The target is a ferredoxin from Planctomycetota, possibly a single domain of it.

Target sequence: MSKFTHHIFVCNKCKPPKHLRDGKHDSAKLRAALKKEIKRLGLKAQVRANDSGCLDQCDDGQVVVIYPQAIWYGGVTEGDAERIIHETILAGKVLEDLQIPSERLGCGKVTKKMESESSSAPSPSS

Starting antibody Fv, with heavy (HC) and light (LC) chains each numbered sequentially: VH: EVQLVESGGGLVQPGGSLRLSCAASGFTFSTDFTHWVRQAPGKGLEWVASIYLYSGRTSYADSVKGRFTISADTSKNTAYLQMNSLRAEDTAVYYCARGDAAWFLNPSNPNDGLYWGQGTLVTVSS VL: DIQMTQSPSSLSASVGDRVTITCRASQSLISLLAWYQQKPGKAPKLLIYSATNLQSGVPSRFSGSRSGTDFTLTISSLQPEDFATYYCQQFDLSIPLWTFGQGTKVEIK

Modelled complex:
Amino acid sequence: MSKFTHHIFVCNKCKPPKHLRDGKHDSAKLRAALKKEIKRLGLKAQVRANDSGCLDQCDDGQVVVIYPQAIWYGGVTEGDAERIIHETILAGKVLEDLQIPSERLGCGKVTKKMESESSSAPSPSS
Amino acid sequence: EVQLVESGGGLVQPGGSLRLSCAASGFTFSTDFTHWVRQAPGKGLEWVASIYLYSGRTSYADSVKGRFTISADTSKNTAYLQMNSLRAEDTAVYYCARGDAAWFLNPSNPNDGLYWGQGTLVTVSS
Amino acid sequence: DIQMTQSPSSLSASVGDRVTITCRASQSLISLLAWYQQKPGKAPKLLIYSATNLQSGVPSRFSGSRSGTDFTLTISSLQPEDFATYYCQQFDLSIPLWTFGQGTKVEIK
């Protein structure tokens, strides 16, 4: 049994997307926003947001991953935190606009016939 | 006191339409799902549809996709099930159920986070 | 899709008997399994949530347990008010779908 139903890791080595260059977006603000909503909903024992080191995905920064669900989000800013908590954590929906395509992950050679249950989020549109 | 009241059931011919309502009172949840669950005479429980009230996101059982639409009016604290193209197999008692999604994640929460109405009968018959 | 296989479909028992009802999930990651009691003409009543937690106001003779994908509802000493139909139900947080077992009717012998 895992300690948390959802363990959120925020890469603290990722840079914001280039178009967000104004210094107002960073991983610490993103993690703080996630933690604030987790605390507000009384879920601190079930859902955890921690820093990670490099996740080898910085080109898609800011990167957030959720385990054991194996959901990989890129281009994330603190403005997405509430939506991630409500839609992904509570409602079980993978947010397609944030999802890093599998071809950009280390498993970029995933074949059509092999949609492993550990790497397949629900259909991106569901 | 928490209360759910279904209404709108009745007799309808195949191909017809009905709109069910689920009026809620006494709820204070910020992360509510509302569900419709049906039970054909002498049969088991079958989930039909859900709406996440925070975002309006919906989900449907395959047996009703394209024919039924769940919606909510949060100002009236009421959820709806619009049922179109009704078939004889849609004959059932329809229950609404409402609960706090965060409660399902927090196993220490002793409160009843899931409440059921008493049901409304829909009969689809020529 | 997660499927729940509930057994037995019915059983006959006497007051005082120990009753065991089993649900098997088709996938191993379910931790949010609930057990419901339903009497004729009434809405379902939640008994057990998250596989093992007793809902407030439910008698302690009811208990839930889990072994892998097998989930069990036990009534340690059946009472007259326990003759009802019982359903397991899972809520998959990654896909917010509700899936019910087929039901187990507990009848008086």

All structures and outcomes here come from computer prediction, and none has been measured.

Q: HC Tyr54 hydrogen-bonds to the target's Glu82 and rests against its His86, while LC Leu93 contacts its His6. What does HC Y54K/LC L93W do?

A: It comes out behind in the prediction, with no reliable placement on the target. Lysine could pair with Glu82 but lacks a ring to cover this helix, and tryptophan may crowd His6. The starting design remains the template, the best so far, on which each variant is built.

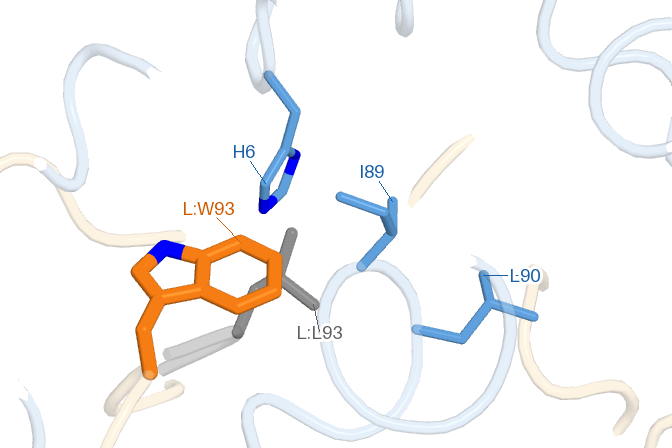
LC L93W near target His6, Ile89 and Leu90, overlaid on the template's pose, with the old side chain gray, the new one orange and the target blue. Each close-up shows one of several predicted models, with close polar atoms joined by dashes; the discussion ignores those that don't recur across predictions.

Q: What about HC Y54V/LC S94R, which replaces the same tyrosine and a serine that grazes the target's Gly92?

A: By the model, binding is less likely, and the docking is uncertain. Valine is probably too short to span Glu82 and His86, though the arginine may also contribute.

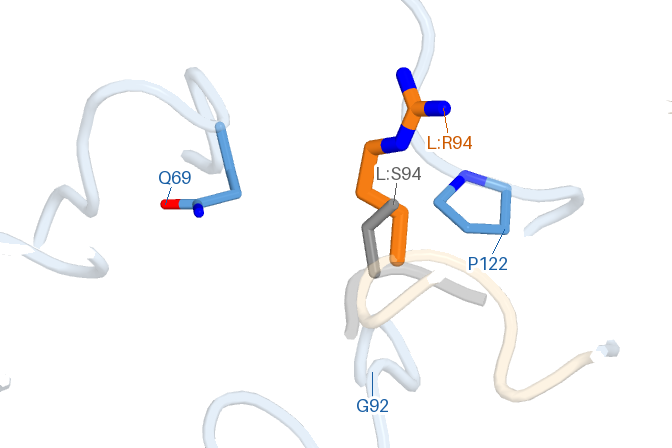
LC S94R overlaid on the template's pose, near target Gln69, Gly92 and Pro122.

Q: HC Thr31 brushes the target's Leu41, His86 and Leu90. How does HC T31G/Y54R fare, replacing it along with the tyrosine by Glu82?

A: This variant falls behind, without a dependable predicted complex. Glycine leaves no side chain, and a charge complementary to Glu82 may be a poor substitute for an aromatic ring.

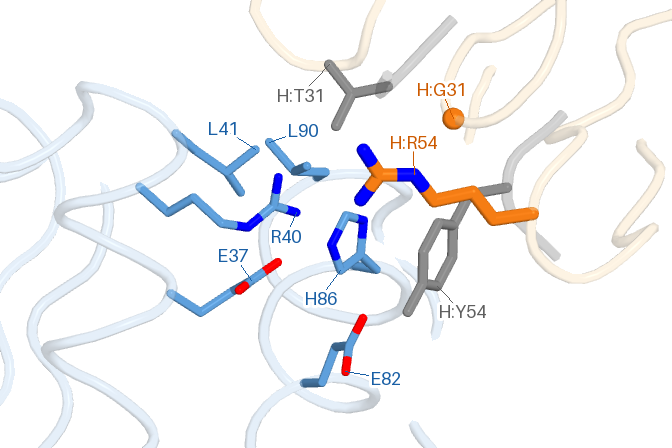
HC T31G/Y54R overlaid on the template's pose, near target Leu41, Glu82, His86 and Leu90.

Q: In the third HC loop, Leu105 lies against the target's Thr5, Leu43 and Gln46, while Asn106 touches Gln46 and hydrogen-bonds to the Gly42 backbone. What follows from HC Y54R/L105I/N106L?

A: The model finds it less likely to bind and cannot place it firmly. Leucine's side chain cannot hydrogen-bond as asparagine's does, but with the tyrosine also gone, no single swap can be blamed.

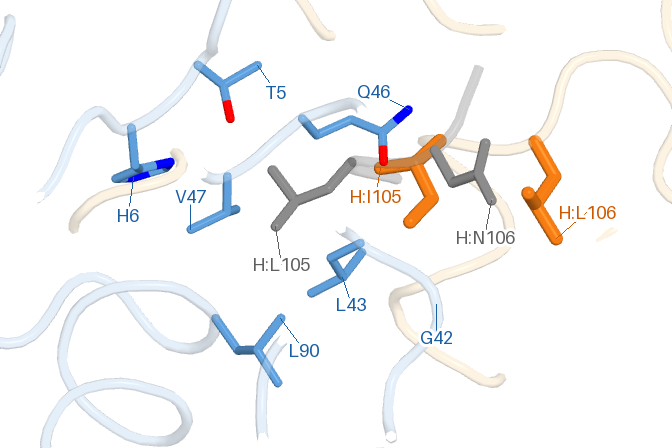
HC L105I/N106L overlaid on the template's pose, near target Gly42, Leu43 and Gln46.

Q: LC Leu93 sits against the target's His6, and LC Ile95 skims its Gly92. What happens with LC L93Q/I95F?

A: The prediction is about level, so the template stays. The antibody shifts, LC Gln93 lightly touching His6, Thr88 and Gly92, and LC Phe95 only skimming Gly92. Leucine's contact with His6 appears dispensable.

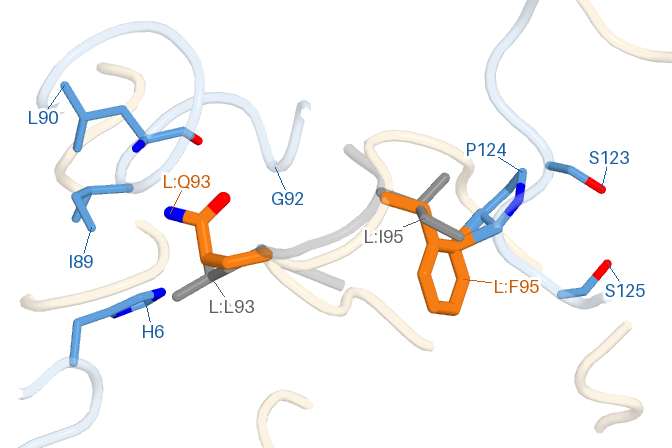
LC L93Q/I95F near target His6, Ile89, Leu90 and Gly92.

Q: HC Ser30 has no lasting contact, and HC Ala101 just reaches the target's Leu90. Does HC S30H/A101S change anything?

A: It comes out behind, and its modelled position is unreliable. A hydroxyl may be unwelcome beside nonpolar Leu90, but such faint contacts do not really explain the result.

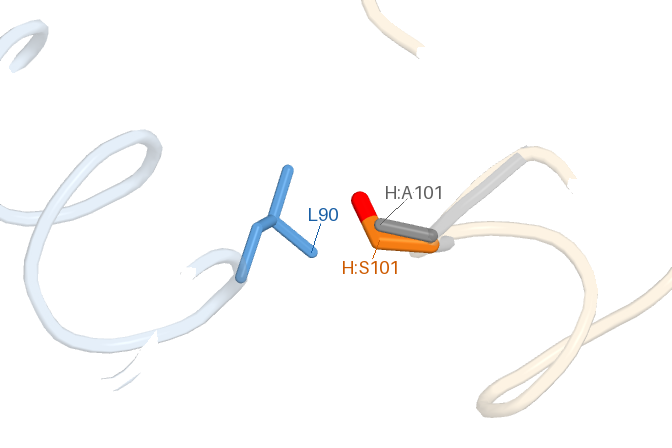
HC A101S beside target Leu90.

Q: HC Tyr52 hydrogen-bonds to the target's His86 and nestles against it and Ala91. How does HC Y52F/LC L93G do, also replacing the leucine by His6?

A: Predicted binding becomes less likely, with no settled arrangement. Phenylalanine keeps the ring but loses the hydrogen-bonding hydroxyl, while glycine removes a side chain and may loosen the LC loop. Either could matter.

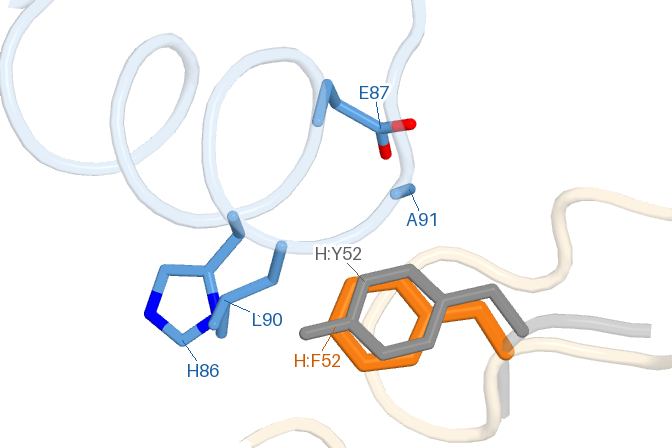
HC Y52F near target His86, Glu87, Leu90 and Ala91.

Q: And HC Y52R/N106D, at the residues that hydrogen-bond to the target's His86 and Gly42?

A: The prediction puts it behind the template and gives no trustworthy docking. Arginine may fit poorly where a flat ring meets Ala91. Aspartate resembles asparagine in shape but cannot donate a hydrogen bond to a backbone carbonyl.

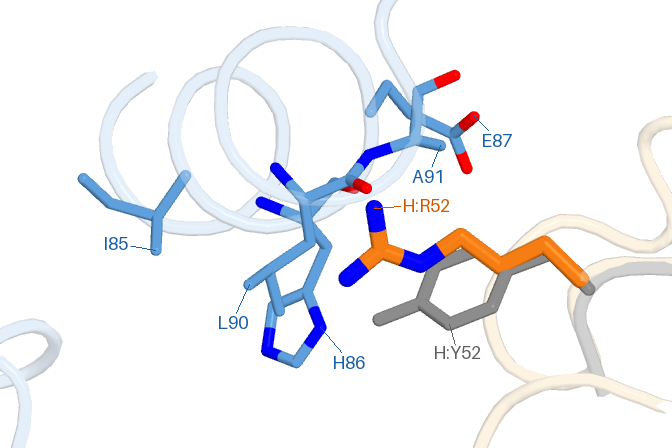
HC Y52R overlaid on the template's pose, near target His86, Glu87 and Ala91.

Q: HC Pro107 makes no regular contact, whereas HC Tyr54 covers the target's Glu82 and His86. Where does HC Y54L/P107R land?

A: It lands behind, its predicted placement in doubt. Leucine is hydrophobic but not flat, again suggesting that position 54 prefers a ring. Losing the proline may also make the third HC loop floppier.

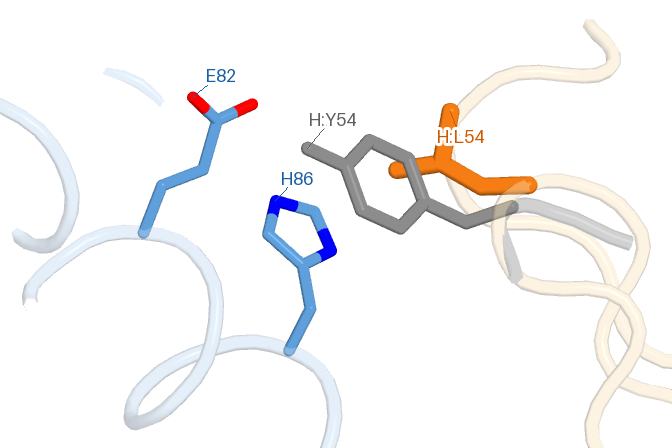
HC Y54L overlaid on the template's pose, near target Glu82 and His86.

Q: LC Pro96 presses on the target's Ala91 and Gly92, LC Ile95 skims Gly92, and HC Asn106 bonds to Gly42. What comes of HC N106L/LC I95S/P96L?

A: The model rates binding as less likely and finds no convincing fit. The amide is lost, and replacing proline may reshape the LC loop at the end of the target's helix.

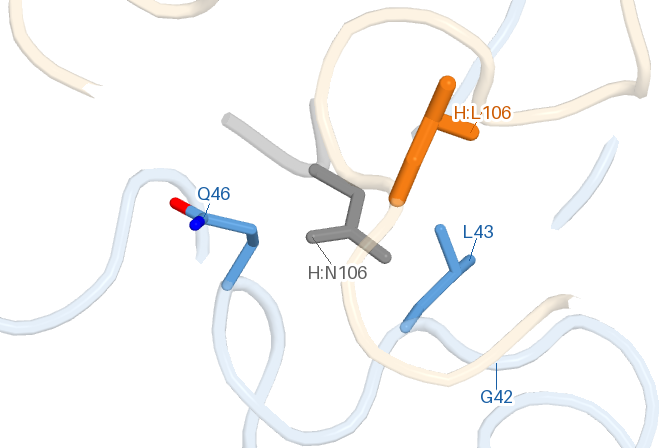
HC N106L near target Gly42, Leu43 and Gln46.

Q: What does HC T31S/N106P do to the light touch on the target's Leu41, His86 and Leu90 and the bond to its Gly42?

A: The variant trails in the prediction and is docked too uncertainly to show its contacts. Serine is a mild change. Proline, which donates no hydrogen bond and constrains the backbone, is the likelier cause.

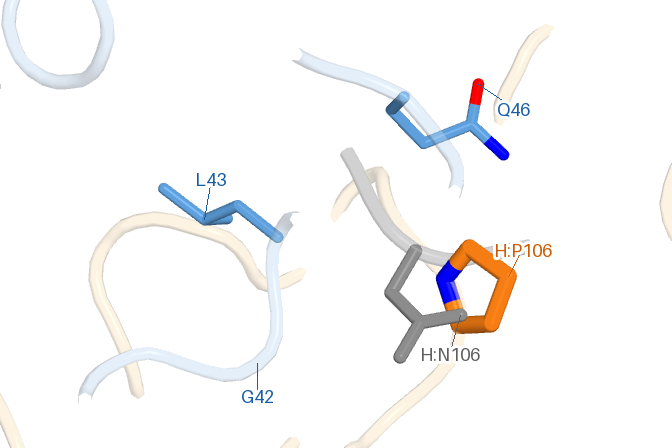
HC N106P near target Gly42, Leu43 and Gln46.

Q: HC Ala102 grazes the target's Leu41, Leu43 and Leu90, HC Thr31 brushes the same area, and HC Ser30 stands clear. How does HC S30K/T31M/A102F fare?

A: It is less likely to bind, by the model, and has no clear placement. Phenylalanine suits leucines chemically but may not have room, and the lysine may be repelled by the target's Arg40.

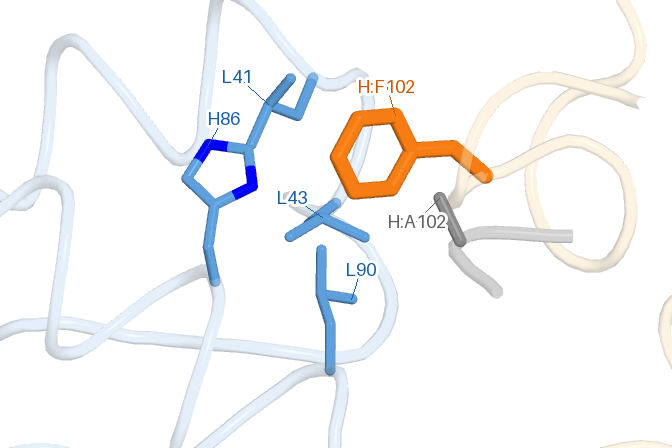
HC A102F near target Leu41, Leu43, His86 and Leu90.

Q: What about HC Y52F/N106Q, conservative swaps at the hydrogen bonds to the target's His86 and Gly42?

A: This pair comes out behind, with an unreliable predicted complex. Glutamine retains the amide but reaches farther, so the geometry may suffer. The missing tyrosine hydroxyl could equally be responsible.

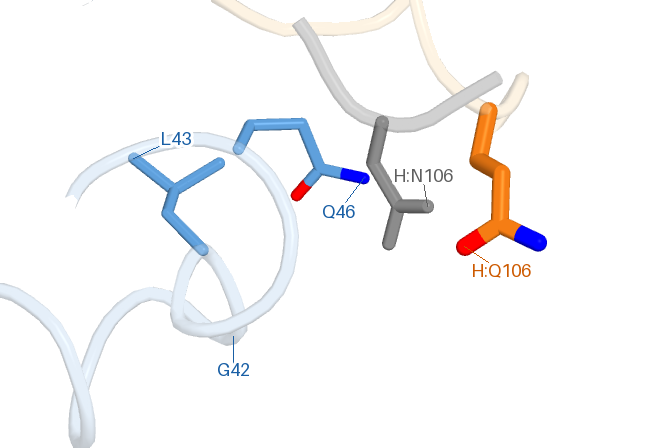
HC N106Q overlaid on the template's pose, near target Gly42, Leu43 and Gln46.

Q: HC Leu105 meets the target's Thr5, Leu43 and Gln46, and LC Leu93 meets its His6. What is the effect of HC L105V/LC L93R?

A: It comes out far ahead in the prediction and becomes the template. The antibody repositions. HC Val105 keeps Leu43 and Gln46 and trades Thr5 for Leu90, while LC Arg93 hydrogen-bonds to the Leu90 backbone and lies against Ala91. Exposed carbonyls at a helix end suit arginine, and the smaller valine may allow a closer approach, though neither swap is tested alone.

Elsewhere, HC Tyr52 moves its hydrogen bond to the His86 backbone, and both it and HC Tyr54 gain contact with Glu87. The hydrogen bonds from HC Tyr54 to Glu82 and from HC Arg57 to the Ala91 backbone disappear.

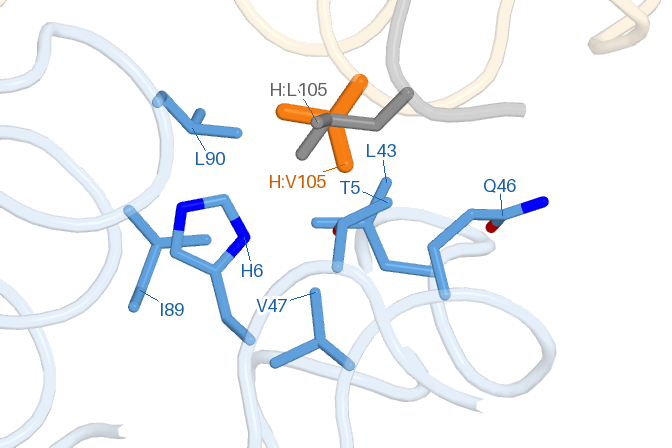
HC L105V near target Thr5, Leu43, Gln46, Ile89 and Leu90.

Q: HC Arg57 forms a salt bridge with the target's Glu87 and touches its like-charged Lys93, and LC Arg93 bonds to the Leu90 backbone. How does HC R57Y/LC R93G do?

A: By the model it is far less likely to bind, and no firm docking emerges. Any relief of repulsion from Lys93 seems outweighed by losing the salt bridge, the backbone bond or both.

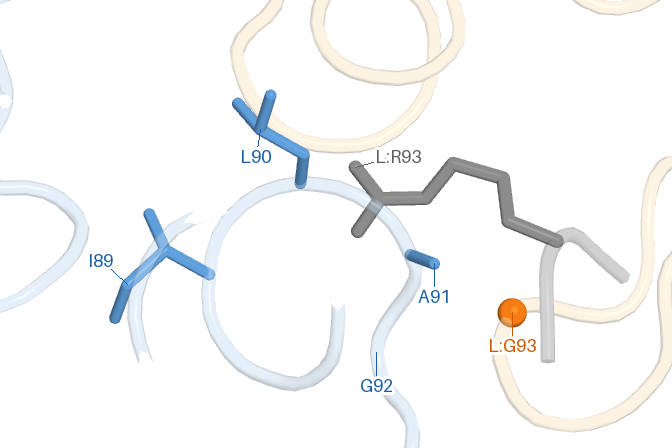
LC R93G overlaid on the template's pose, near target Ile89, Leu90, Ala91 and Gly92.

Q: In this template, HC Ser30 still has no steady partner, and HC Thr31 only brushes the target's His86. What does HC S30E/T31N bring?

A: The variant moves ahead in the prediction and is the new template. HC Glu30 forms a salt bridge with Arg40, despite the like charge of nearby Glu37, and HC Asn31 sits more fully against His86. An acid plausibly suits Arg40 better than the earlier histidine or lysine, but the two swaps share the credit.

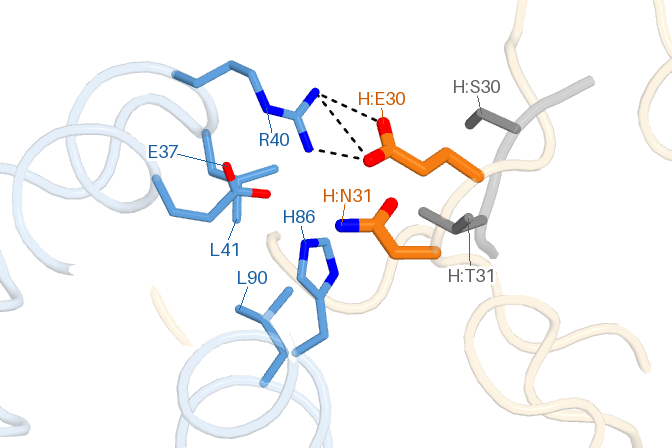
HC S30E/T31N near target Glu37, Arg40 and His86.

Q: HC Tyr54 now lies across the target's Glu82, Arg83, His86 and Glu87, while LC Leu32 and LC Leu97 have no consistent contact. What happens with HC Y54W/LC L32F/L97I?

A: Binding is more likely, by the model, and these swaps are kept. HC Trp54 meets the same residues, and neither new LC residue steadily reaches the target. A broader ring may cover the helix better, consistent with the nonaromatic variants falling behind, although the LC swaps could help indirectly.

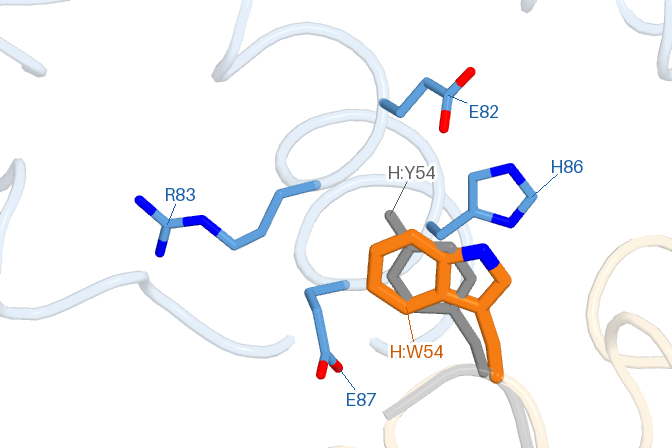
HC Y54W against target Glu82, Arg83, His86 and Glu87.

Q: Which design is best overall?

A: It carries HC S30E/T31N/Y54W/L105V and LC L32F/L93R/L97I, and comes out far ahead of the start, with a confidently predicted interface.

Its sequence: VH: EVQLVESGGGLVQPGGSLRLSCAASGFTFENDFTHWVRQAPGKGLEWVASIYLWSGRTSYADSVKGRFTISADTSKNTAYLQMNSLRAEDTAVYYCARGDAAWFVNPSNPNDGLYWGQGTLVTVSS VL: DIQMTQSPSSLSASVGDRVTITCRASQSLISFLAWYQQKPGKAPKLLIYSATNLQSGVPSRFSGSRSGTDFTLTISSLQPEDFATYYCQQFDRSIPIWTFGQGTKVEIK

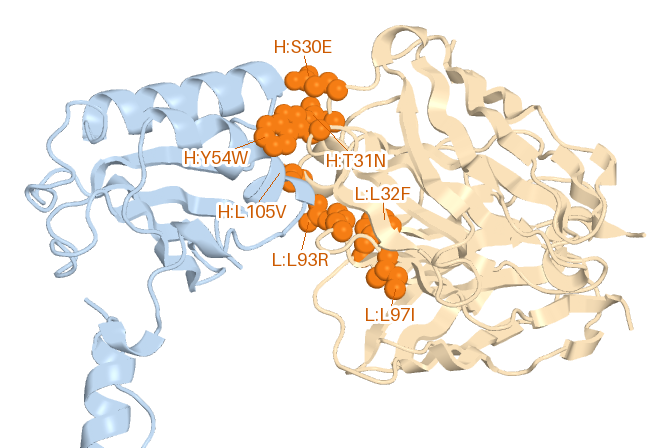
The final complex, with the target pale blue, the binder pale orange and the side chains that differ from the start as orange spheres.

Q: What does this target want from a binder?

A: The predictions favor covering the target's helix from Glu82 to Ala91 with aromatic rings: HC Trp54 along its side, HC Tyr52 at His86 and HC Phe33 at Ala91. Small nonpolar side chains suit the patch around Leu90, with HC Ala101 beside it and HC Val105 also reaching Leu43 and Ile89.

Polar groups surround this core. HC Arg57 and HC Ser55 engage Glu87, HC Glu30 pairs with Arg40, and HC Asn31 hydrogen-bonds to His86. The target's backbone offers further anchors: Gly42 for HC Asn106, Leu90 for LC Arg93 and Ala91 for the backbone of LC Ser94.

The predictions disfavor variants that lose the ring at HC 54, replace HC Tyr52 or Asn106, put bulk at HC 102, or remove the arginines at HC 57 and LC 93 together. Since every variant combines swaps, the case for any single position remains an inference.